# Side-chain swaps in a minibinder against an Actinomycetota transcriptional regulator

The target is a transcriptional regulator from Actinomycetota.

Target sequence: MTDNAVGTPAPGGHGYAKQKDAHIKRLRRIEGQIRGLQRMLEEDVYCIDILTQVSASTKGLQSFGLQLLEEHLRHCVADAAAQGPDAVDAKVQEATKAIERMLRS

Starting binder sequence: MSEEEKWKNVAIKVIKLLISVFEDLVERLLKKKEGEEKKELKKKAEEVVKEMKEAIEEVKEEKLSKEELVNKIIELLVAMLNVLKELVK

Predicted structure:
Amino acid sequence: MTDNAVGTPAPGGHGYAKQKDAHIKRLRRIEGQIRGLQRMLEEDVYCIDILTQVSASTKGLQSFGLQLLEEHLRHCVADAAAQGPDAVDAKVQEATKAIERMLRS
Amino acid sequence: MSEEEKWKNVAIKVIKLLISVFEDLVERLLKKKEGEEKKELKKKAEEVVKEMKEAIEEVKEEKLSKEELVNKIIELLVAMLNVLKELVK
């Protein structure tokens, strides 16, 4: 039995949930690509066509991760500024490490 | 050390970190690109690095407010992320 993974229902479409909804929509598109890969295997689609779709899905996930990070960085660095310059330094170091982990494979 | 001087030093340190991380990632990701796309993306990356280096000199030479320093850091971060998004595609 599923409980919608979200737990309690959030009010849909409210302003401060707006970034979350956009990100979930991007993930649903990628989920559709993964489901497409499953169908391609079931139908014995040519291997090279499957690999092309794998590449597209991988690029989609990387792009999603960078977009998520960009949208949060504008707020996180600005918020850290209220705490002082050392907090900004720490936040930027955290962000660059996350970028590196995401893109170094 | 004054708070103004500390903000200046942190801004310079942070921008230098961005240059280092960005150049390393660009070098690795450009190896996966070919032809005219590689040339165009390399040019975009070089423009961002130039902007970052110019920002360091501006921070050293100008009396920038805390808000201006923070905004400059944020916009450089966004500029490098936009190029990285293109490199991933």
């Amino acid at each position: 039995m599923t409980d919608n993974a979200v737990g309690t229902p959030a009010p849909g479409g409210h302003g401060y949930a707006k970034q979350k909804d956009a990100h979930i929509k991007r993930l649903r598109r990628i989920e559709g690509q993964i489901r497409g890969l499953q169908r391609m295997l079931e139908e014995d689609v040519y291997c090279i066509d499957i690999l092309t779709q794998v590449s597209a899905s991988t690029k989609g996930l990387q792009s999603f991760g960078l977009q998520l990070l960009e949208e949060h960085l504008r707020h996180c660095v600005a918020d850290a500024a209220a705490q002082g310059p050392d907090a900004v330094d720490a936040k930027v170091q955290e962000a660059t490490k996350a970028i590196e982990r995401m893109l170094r494979s | 050390m004054s708070e103004e001087e500390k903000w200046k030093n942190v801004a310079i340190k942070v921008i230098k970190l961005l240059i280092s991380v960005f150049e390393d990632l660009v070098e690795r990701l450009l190896k996966k690109k070919e032809g005219e796309e590689k040339k165009e993306l390399k040019k975009k990356a070089e423009e961002v690095v130039k902007e970052m280096k110019e920002a360091i000199e501006e921070v050293k030479e100008e009396k920038l407010s805390k808000e201006e320093l923070v905004n400059k850091i944020i916009e450089l971060l966004v500029a490098m992320l936009n190029v990285l998004k293109e490199l991933v595609k």

All structures here are computer models, and every effect on binding is predicted from them rather than measured.

## Step 1

What does Lys6His/Leu84Val do to the starting binder, our first reference?

Result: The modelled interaction gets much weaker. Binder Lys6 originally rests on target Pro85 and forms a salt bridge with Asp86, while binder Leu84 touches target Leu103. Shorter side chains may miss these partners, but the variant cannot be placed reliably. Only swaps that improve on the reference are carried forward, so both are dropped.

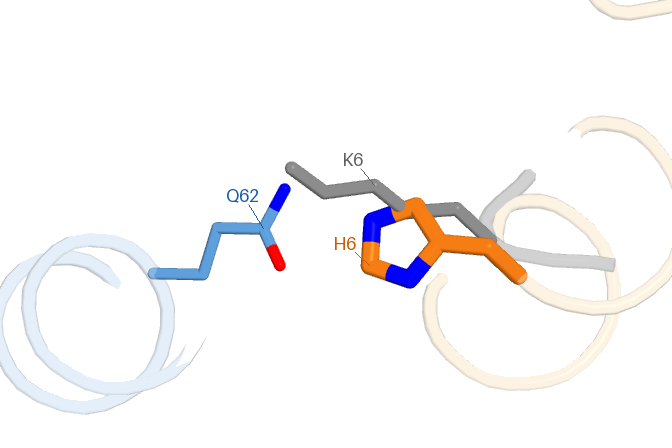
Lys6His near target Gln62, with the old binder overlaid on the new pose: old side chain gray, new orange, target residues blue. Each close-up shows one of several predicted models, with close polar atoms joined by dashes; the text counts only contacts that most of the models share.

## Step 2

How does Lys13Ile/Val78Tyr compare with the reference?

Result: It makes the modelled interaction far weaker, with no dependable pose. Isoleucine cannot keep binder Lys13's salt bridge to target Asp89, and tyrosine may crowd the spot where binder Val78 meets target Glu70 and Arg74.

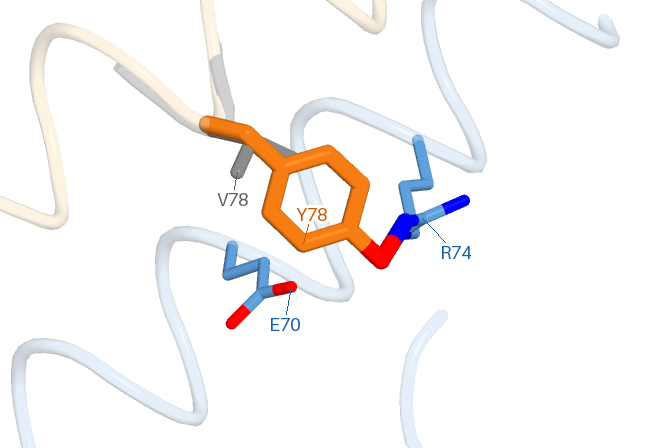
Val78Tyr with target Glu70 and Arg74, old binder overlaid.

## Step 3

What follows from the conservative pair Lys6Arg/Val14Ile?

Result: The modelled interaction weakens sharply. In the binder's first helix, Lys6 contacts target Pro85 and Asp86, and Val14 contacts target Asp89 and Val92. Both swaps preserve chemical character and the new pose is uncertain, so the contacts do not explain the loss.

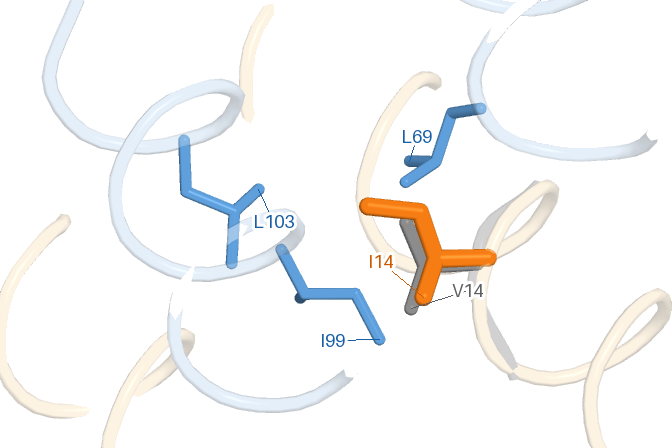
Val14Ile with target Leu69, Ile99 and Leu103, old binder overlaid.

## Step 4

How does the binder respond to Val10Leu/Leu17Ile?

Result: Its modelled interaction becomes much weaker. Binder Val10 and Leu17 originally lie against target Pro85 and Gln93, respectively. Both remain hydrophobic, which suggests a problem of size or shape, though no trustworthy pose confirms it.

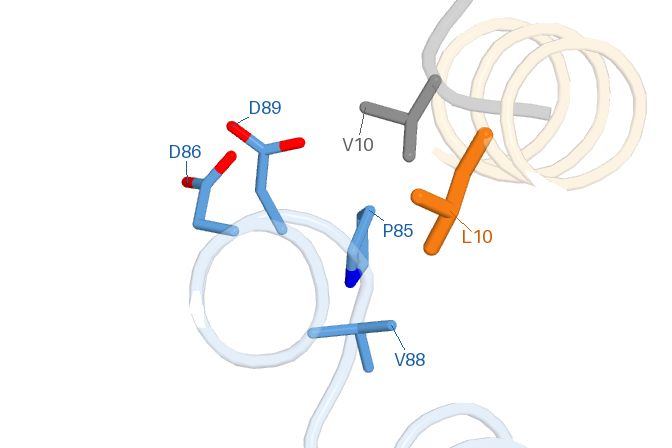
Val10Leu with target Pro85, Asp86, Val88 and Asp89.

## Step 5

What is the effect of Asp24Leu/Ile74Tyr?

Result: The predicted interaction is far weaker, and the binder's placement is unclear. Removing binder Asp24 should ease repulsion from target Glu100. Any benefit may be outweighed by a bulky ring where binder Ile74 fits against target Val77 and Ala78.

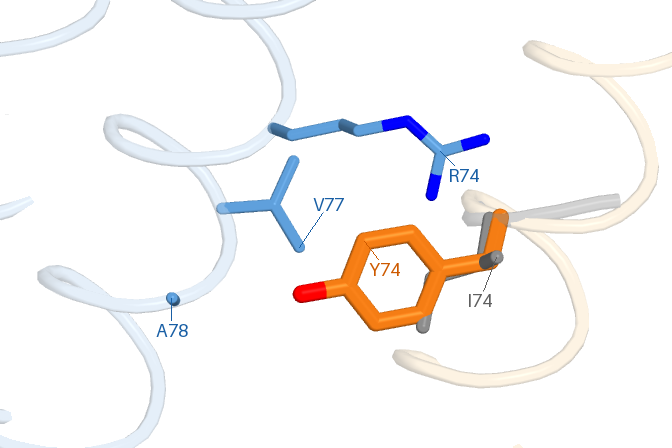
Ile74Tyr with target Arg74, Val77 and Ala78, old binder overlaid.

## Step 6

What happens when Val78Lys/Lys89Asp alters the binder's charges?

Result: The modelled interaction gets weaker. Binder Val78 sits against target Glu70 and Arg74, whereas Lys89, in a binder loop, only grazes target Lys59. Losing valine's compact packing is a plausible cause, but the new contacts cannot be assigned.

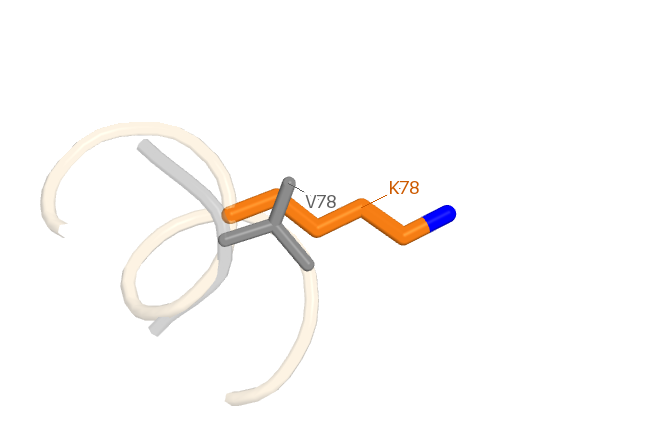
Val78Lys, old binder overlaid, with no target residue near enough to draw.

## Step 7

How does Val10Asn/Leu29Met fare?

Result: A much weaker modelled interaction follows, without a reliable pose. Polar asparagine probably suits the ring of target Pro85 less well than binder Val10 does. Binder Leu29 only brushes target Leu103, although its swap could also contribute.

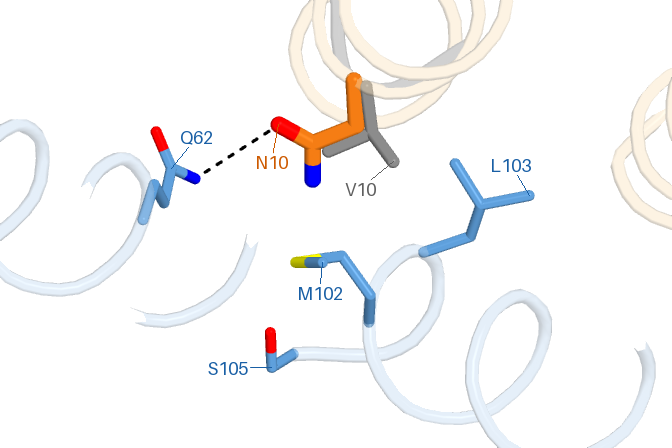
Val10Asn with target Gln62, Met102, Leu103 and Ser105, old binder overlaid.

## Step 8

What comes of Lys6Leu/Val88Asn?

Result: The modelled interaction weakens greatly, leaving the pose in doubt. Leucine lacks the charge that pairs binder Lys6 with target Asp86. Near the end of the binder's third helix, asparagine may disturb the packing of Val88 against target Gln62.

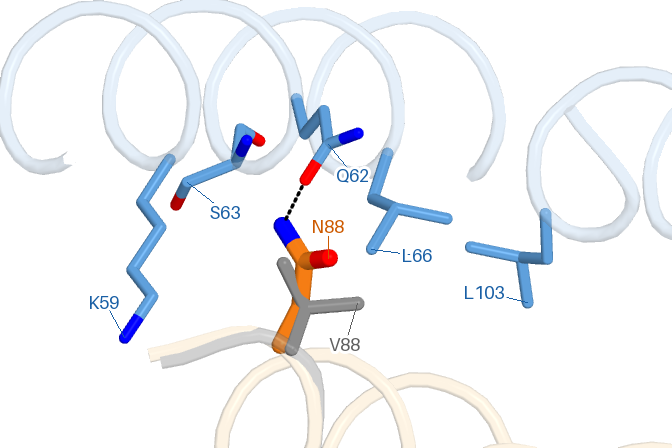
Binder Val88Asn with target Gln62, Ser63, Leu66 and Leu103.

## Step 9

Which way does Lys13Leu/Asp24Pro move the prediction?

Result: The modelled interaction is much weaker. The swaps remove both binder Lys13's attraction to target Asp89 and binder Asp24's repulsion from target Glu100. Proline may also distort the binder's first helix, but the modelled complex is too uncertain to tell.

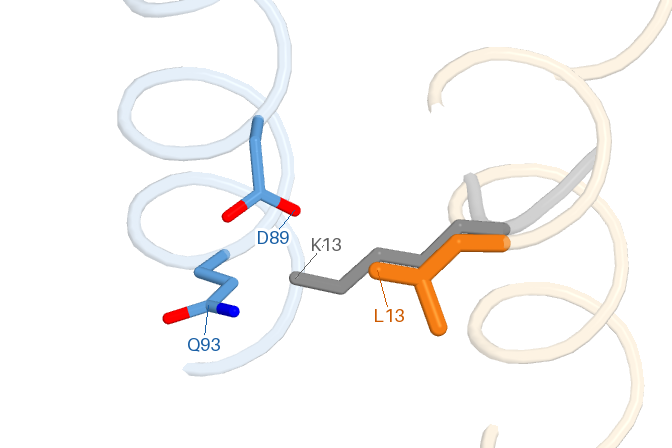
Lys13Leu with target Asp89 and Gln93.

## Step 10

What does exchanging side chains through Trp7Leu/Val88Tyr do?

Result: It leaves the modelled interaction far weaker and the pose unsettled. Binder Trp7 spreads across target Ala81, Gly84, Pro85 and Val88, a patch leucine probably cannot cover. Tyrosine also adds bulk where the binder's own Val88 meets target Gln62.

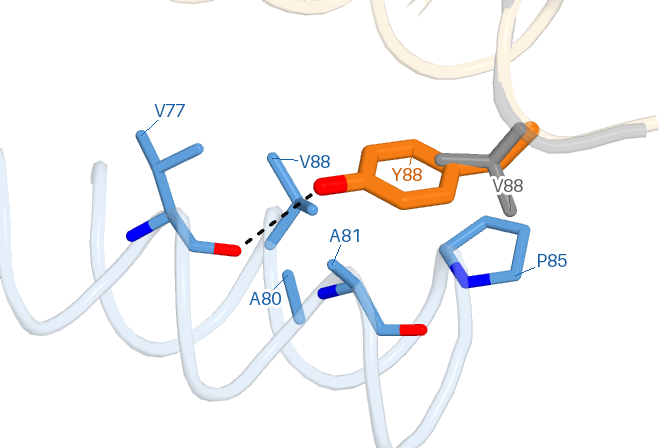
Binder Val88Tyr with target Val77, Ala81, Pro85 and Val88, old binder overlaid.

## Step 11

How does the binder fare with Val14Thr/Asn71Glu?

Result: The modelled interaction gets much stronger, and this design becomes the reference. Binder Asn71 has no steady target partner, but Glu71 forms a salt bridge with target Arg74. Binder Thr14, similar in shape to valine, keeps the packing against target Val92 but loses that against Asp89.

Elsewhere, binder Lys66 gains a hydrogen bond to the backbone of target Ala81, and binder Leu81 and Val88 reach target Leu69 and Leu103, respectively. Binder Ile74 loses target Ala78, and binder Val78 loses target Arg74. The new charge pair plausibly explains the gain, although neither swap is tested alone.

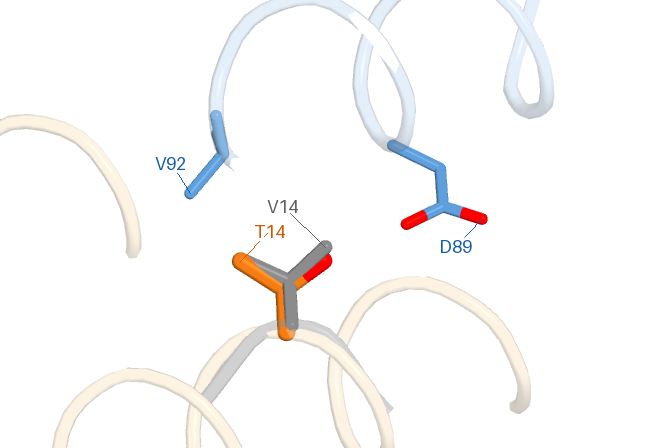
Val14Thr with target Asp89 and Val92.

## Step 12

What does Trp7Lys/Leu77Val do to this reference?

Result: The modelled interaction becomes far weaker, with no convincing placement. Lysine lacks the broad ring that binder Trp7 lays around target Pro85, and valine may fall short of binder Leu77's partners, target Leu73 and Val92. Both tryptophan replacements accompany large losses, hinting that the ring matters.

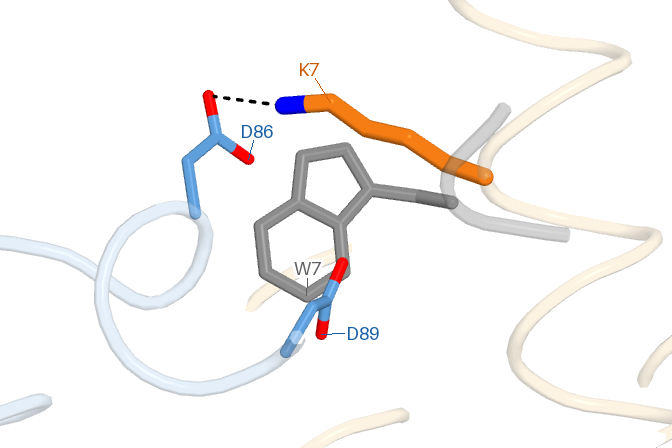
Trp7Lys with target Asp86 and Asp89, old binder overlaid.

## Step 13

What happens when Leu77Phe/Leu81Ala redistributes bulk along the binder's third helix?

Result: The predicted interaction weakens steeply. In the reference, binder Leu77 touches target Leu73 and Val92, and binder Leu81 touches target Leu69, Glu70 and Ile99. Phenylalanine may overfill one site while alanine leaves a cavity in the other, though no reliable pose shows this.

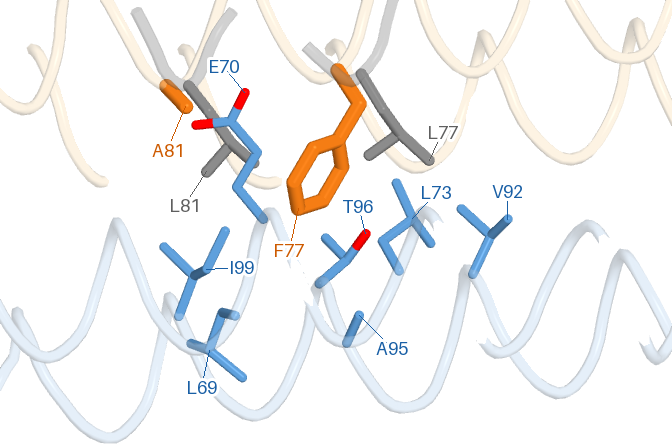
Leu77Phe/Leu81Ala with target Leu69, Leu73, Val92 and Ile99.

## Step 14

What is the effect of Leu17His/Leu81Ile?

Result: The modelled interaction gets stronger, so both swaps join the reference. Binder His17 retains leucine's contact with target Gln93 and adds packing and a hydrogen bond to Thr96. Binder Ile81 keeps target Leu69, Glu70 and Ile99 while also reaching Leu66 and Leu73. A polar ring seems to suit the polar patch, and isoleucine's branching the hydrophobic one, but their contributions cannot be separated.

Binder Thr14 also gains a hydrogen bond to target Asp89, and binder Leu18 meets target Val92. Binder Lys66 lets go of target Ala81, while binder Lys13 stops packing against target Asp89 but keeps the salt bridge.

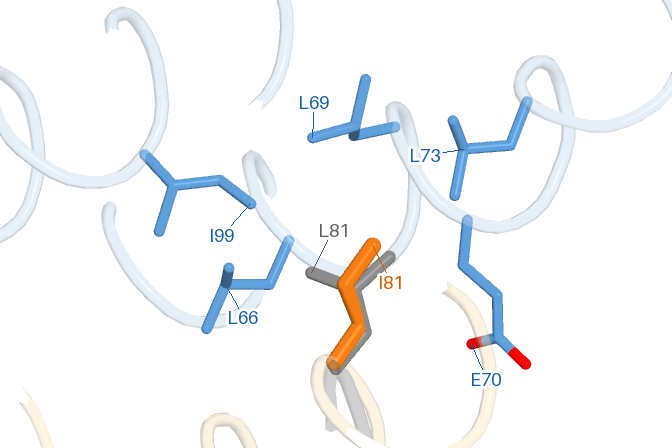
Leu81Ile with target Leu66, Leu69, Glu70, Leu73 and Ile99.

## Step 15

How does Leu29Lys/Val78Ile compare?

Result: The modelled interaction is about the same, so the reference stands. Binder Lys29 hydrogen-bonds to the backbone of target Leu103, which leucine only skims, and binder Ile78 touches target Glu70 as valine does. Binder Leu84 gains target Leu103 while binder Leu77 loses target Val92, so the changes may cancel.

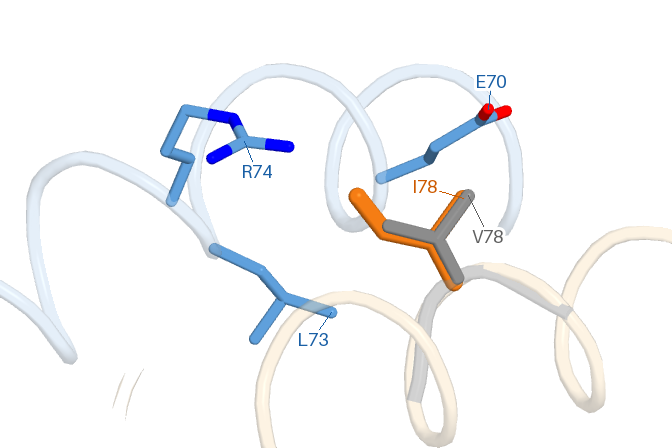
Val78Ile with target Glu70, Leu73 and Arg74.

## Step 16

What follows from Arg28Gln/Leu29Lys?

Result: The modelled interaction holds roughly steady, and neither swap is kept. Binder Gln28, like arginine, hardly reaches target Arg104, and it only grazes Ser105. Binder Lys29 lies against target Leu103 and hydrogen-bonds to its backbone. Binder Leu84 also meets that leucine, but binder Leu25 loses target Glu100, perhaps offsetting these gains.

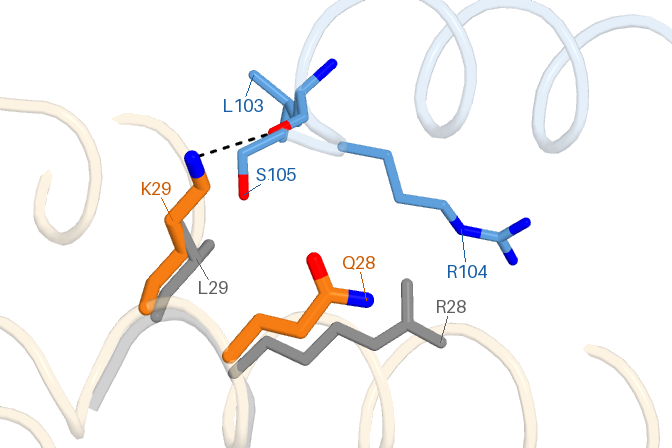
Arg28Gln/Leu29Lys with target Leu103, Arg104 and Ser105.

## Step 17

How does the reference respond to Lys6Arg/Asn82Lys?

Result: Its modelled interaction is essentially unchanged, and both swaps are dropped. Binder Arg6 trades packing against target Pro85 for a salt bridge with Asp86, while binder Lys82 replaces a hydrogen bond to target Glu70 with packing. Arginine's acceptance here casts suspicion on Val14Ile in step 3, although the surrounding sequence differs.

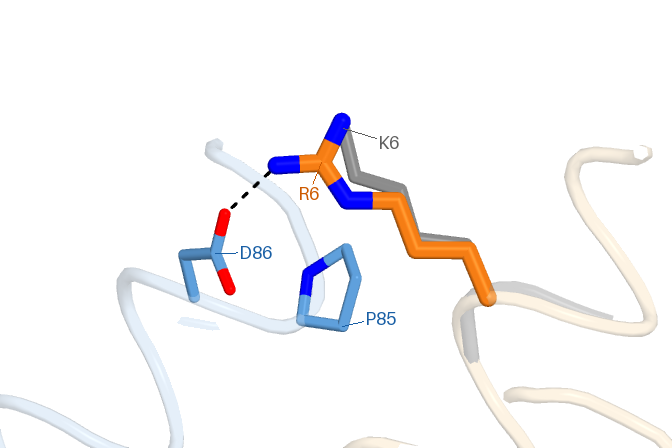
Lys6Arg with target Pro85 and Asp86.

## Step 18

What comes of Ile12Val/Val78Ile?

Result: The modelled interaction stays about level, leaving the reference in place. Binder position 12 has no lasting target contact with either side chain, and position 78 keeps target Glu70. Binder Leu84 again picks up target Leu103 without a clear benefit.

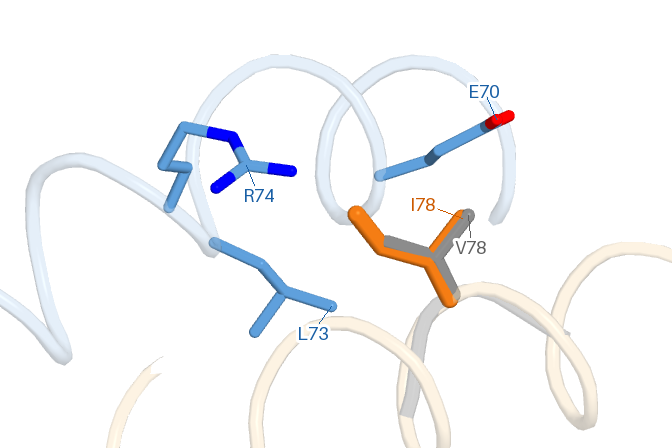
Val78Ile with target Glu70, Leu73 and Arg74.

## What the target wants from a binder

The best design carries Val14Thr/Leu17His/Asn71Glu/Leu81Ile, from steps 11 and 14, and its modelled interaction is much stronger than the starting binder's.

Final binder sequence: MSEEEKWKNVAIKTIKHLISVFEDLVERLLKKKEGEEKKELKKKAEEVVKEMKEAIEEVKEEKLSKEELVEKIIELLVAMINVLKELVK

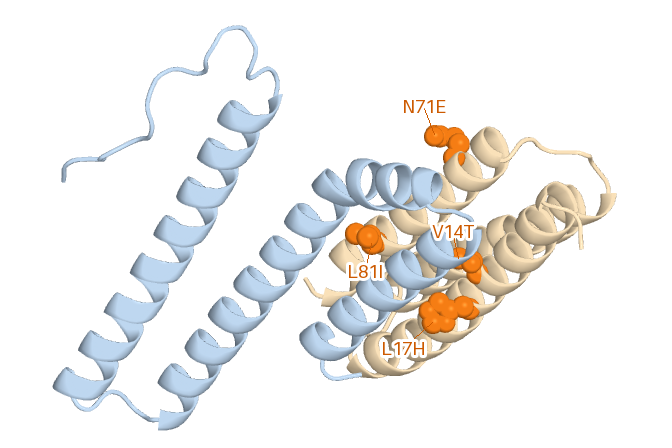
The final complex, with the target pale blue, the binder pale orange and the changed side chains as orange spheres.

The predictions favor a hydrophobic center: binder Leu18 and Leu77 against target Val92, and binder Ile81 among target Leu66, Leu69, Leu73 and Ile99. Around target Pro85, they favor a broad ring at binder position 7 and a compact nonpolar residue at 10.

Around this center they favor matched polar partners. Binder Lys13 and Thr14 engage target Asp89, binder His17 bonds to target Thr96, binder Glu71 pairs with target Arg74, and binder Asn82 and Lys85 meet target Glu70. Extra contacts around target Leu103 bring no clear predicted gain.

Because swaps come in pairs, blame is tentative. Still, the predictions disfavor designs that replace binder Trp7 or Val10, remove the positive charge at 6 or 13, resize Leu77, shrink position 81 to alanine, put tyrosine at 74 or 78, or place proline in the first helix.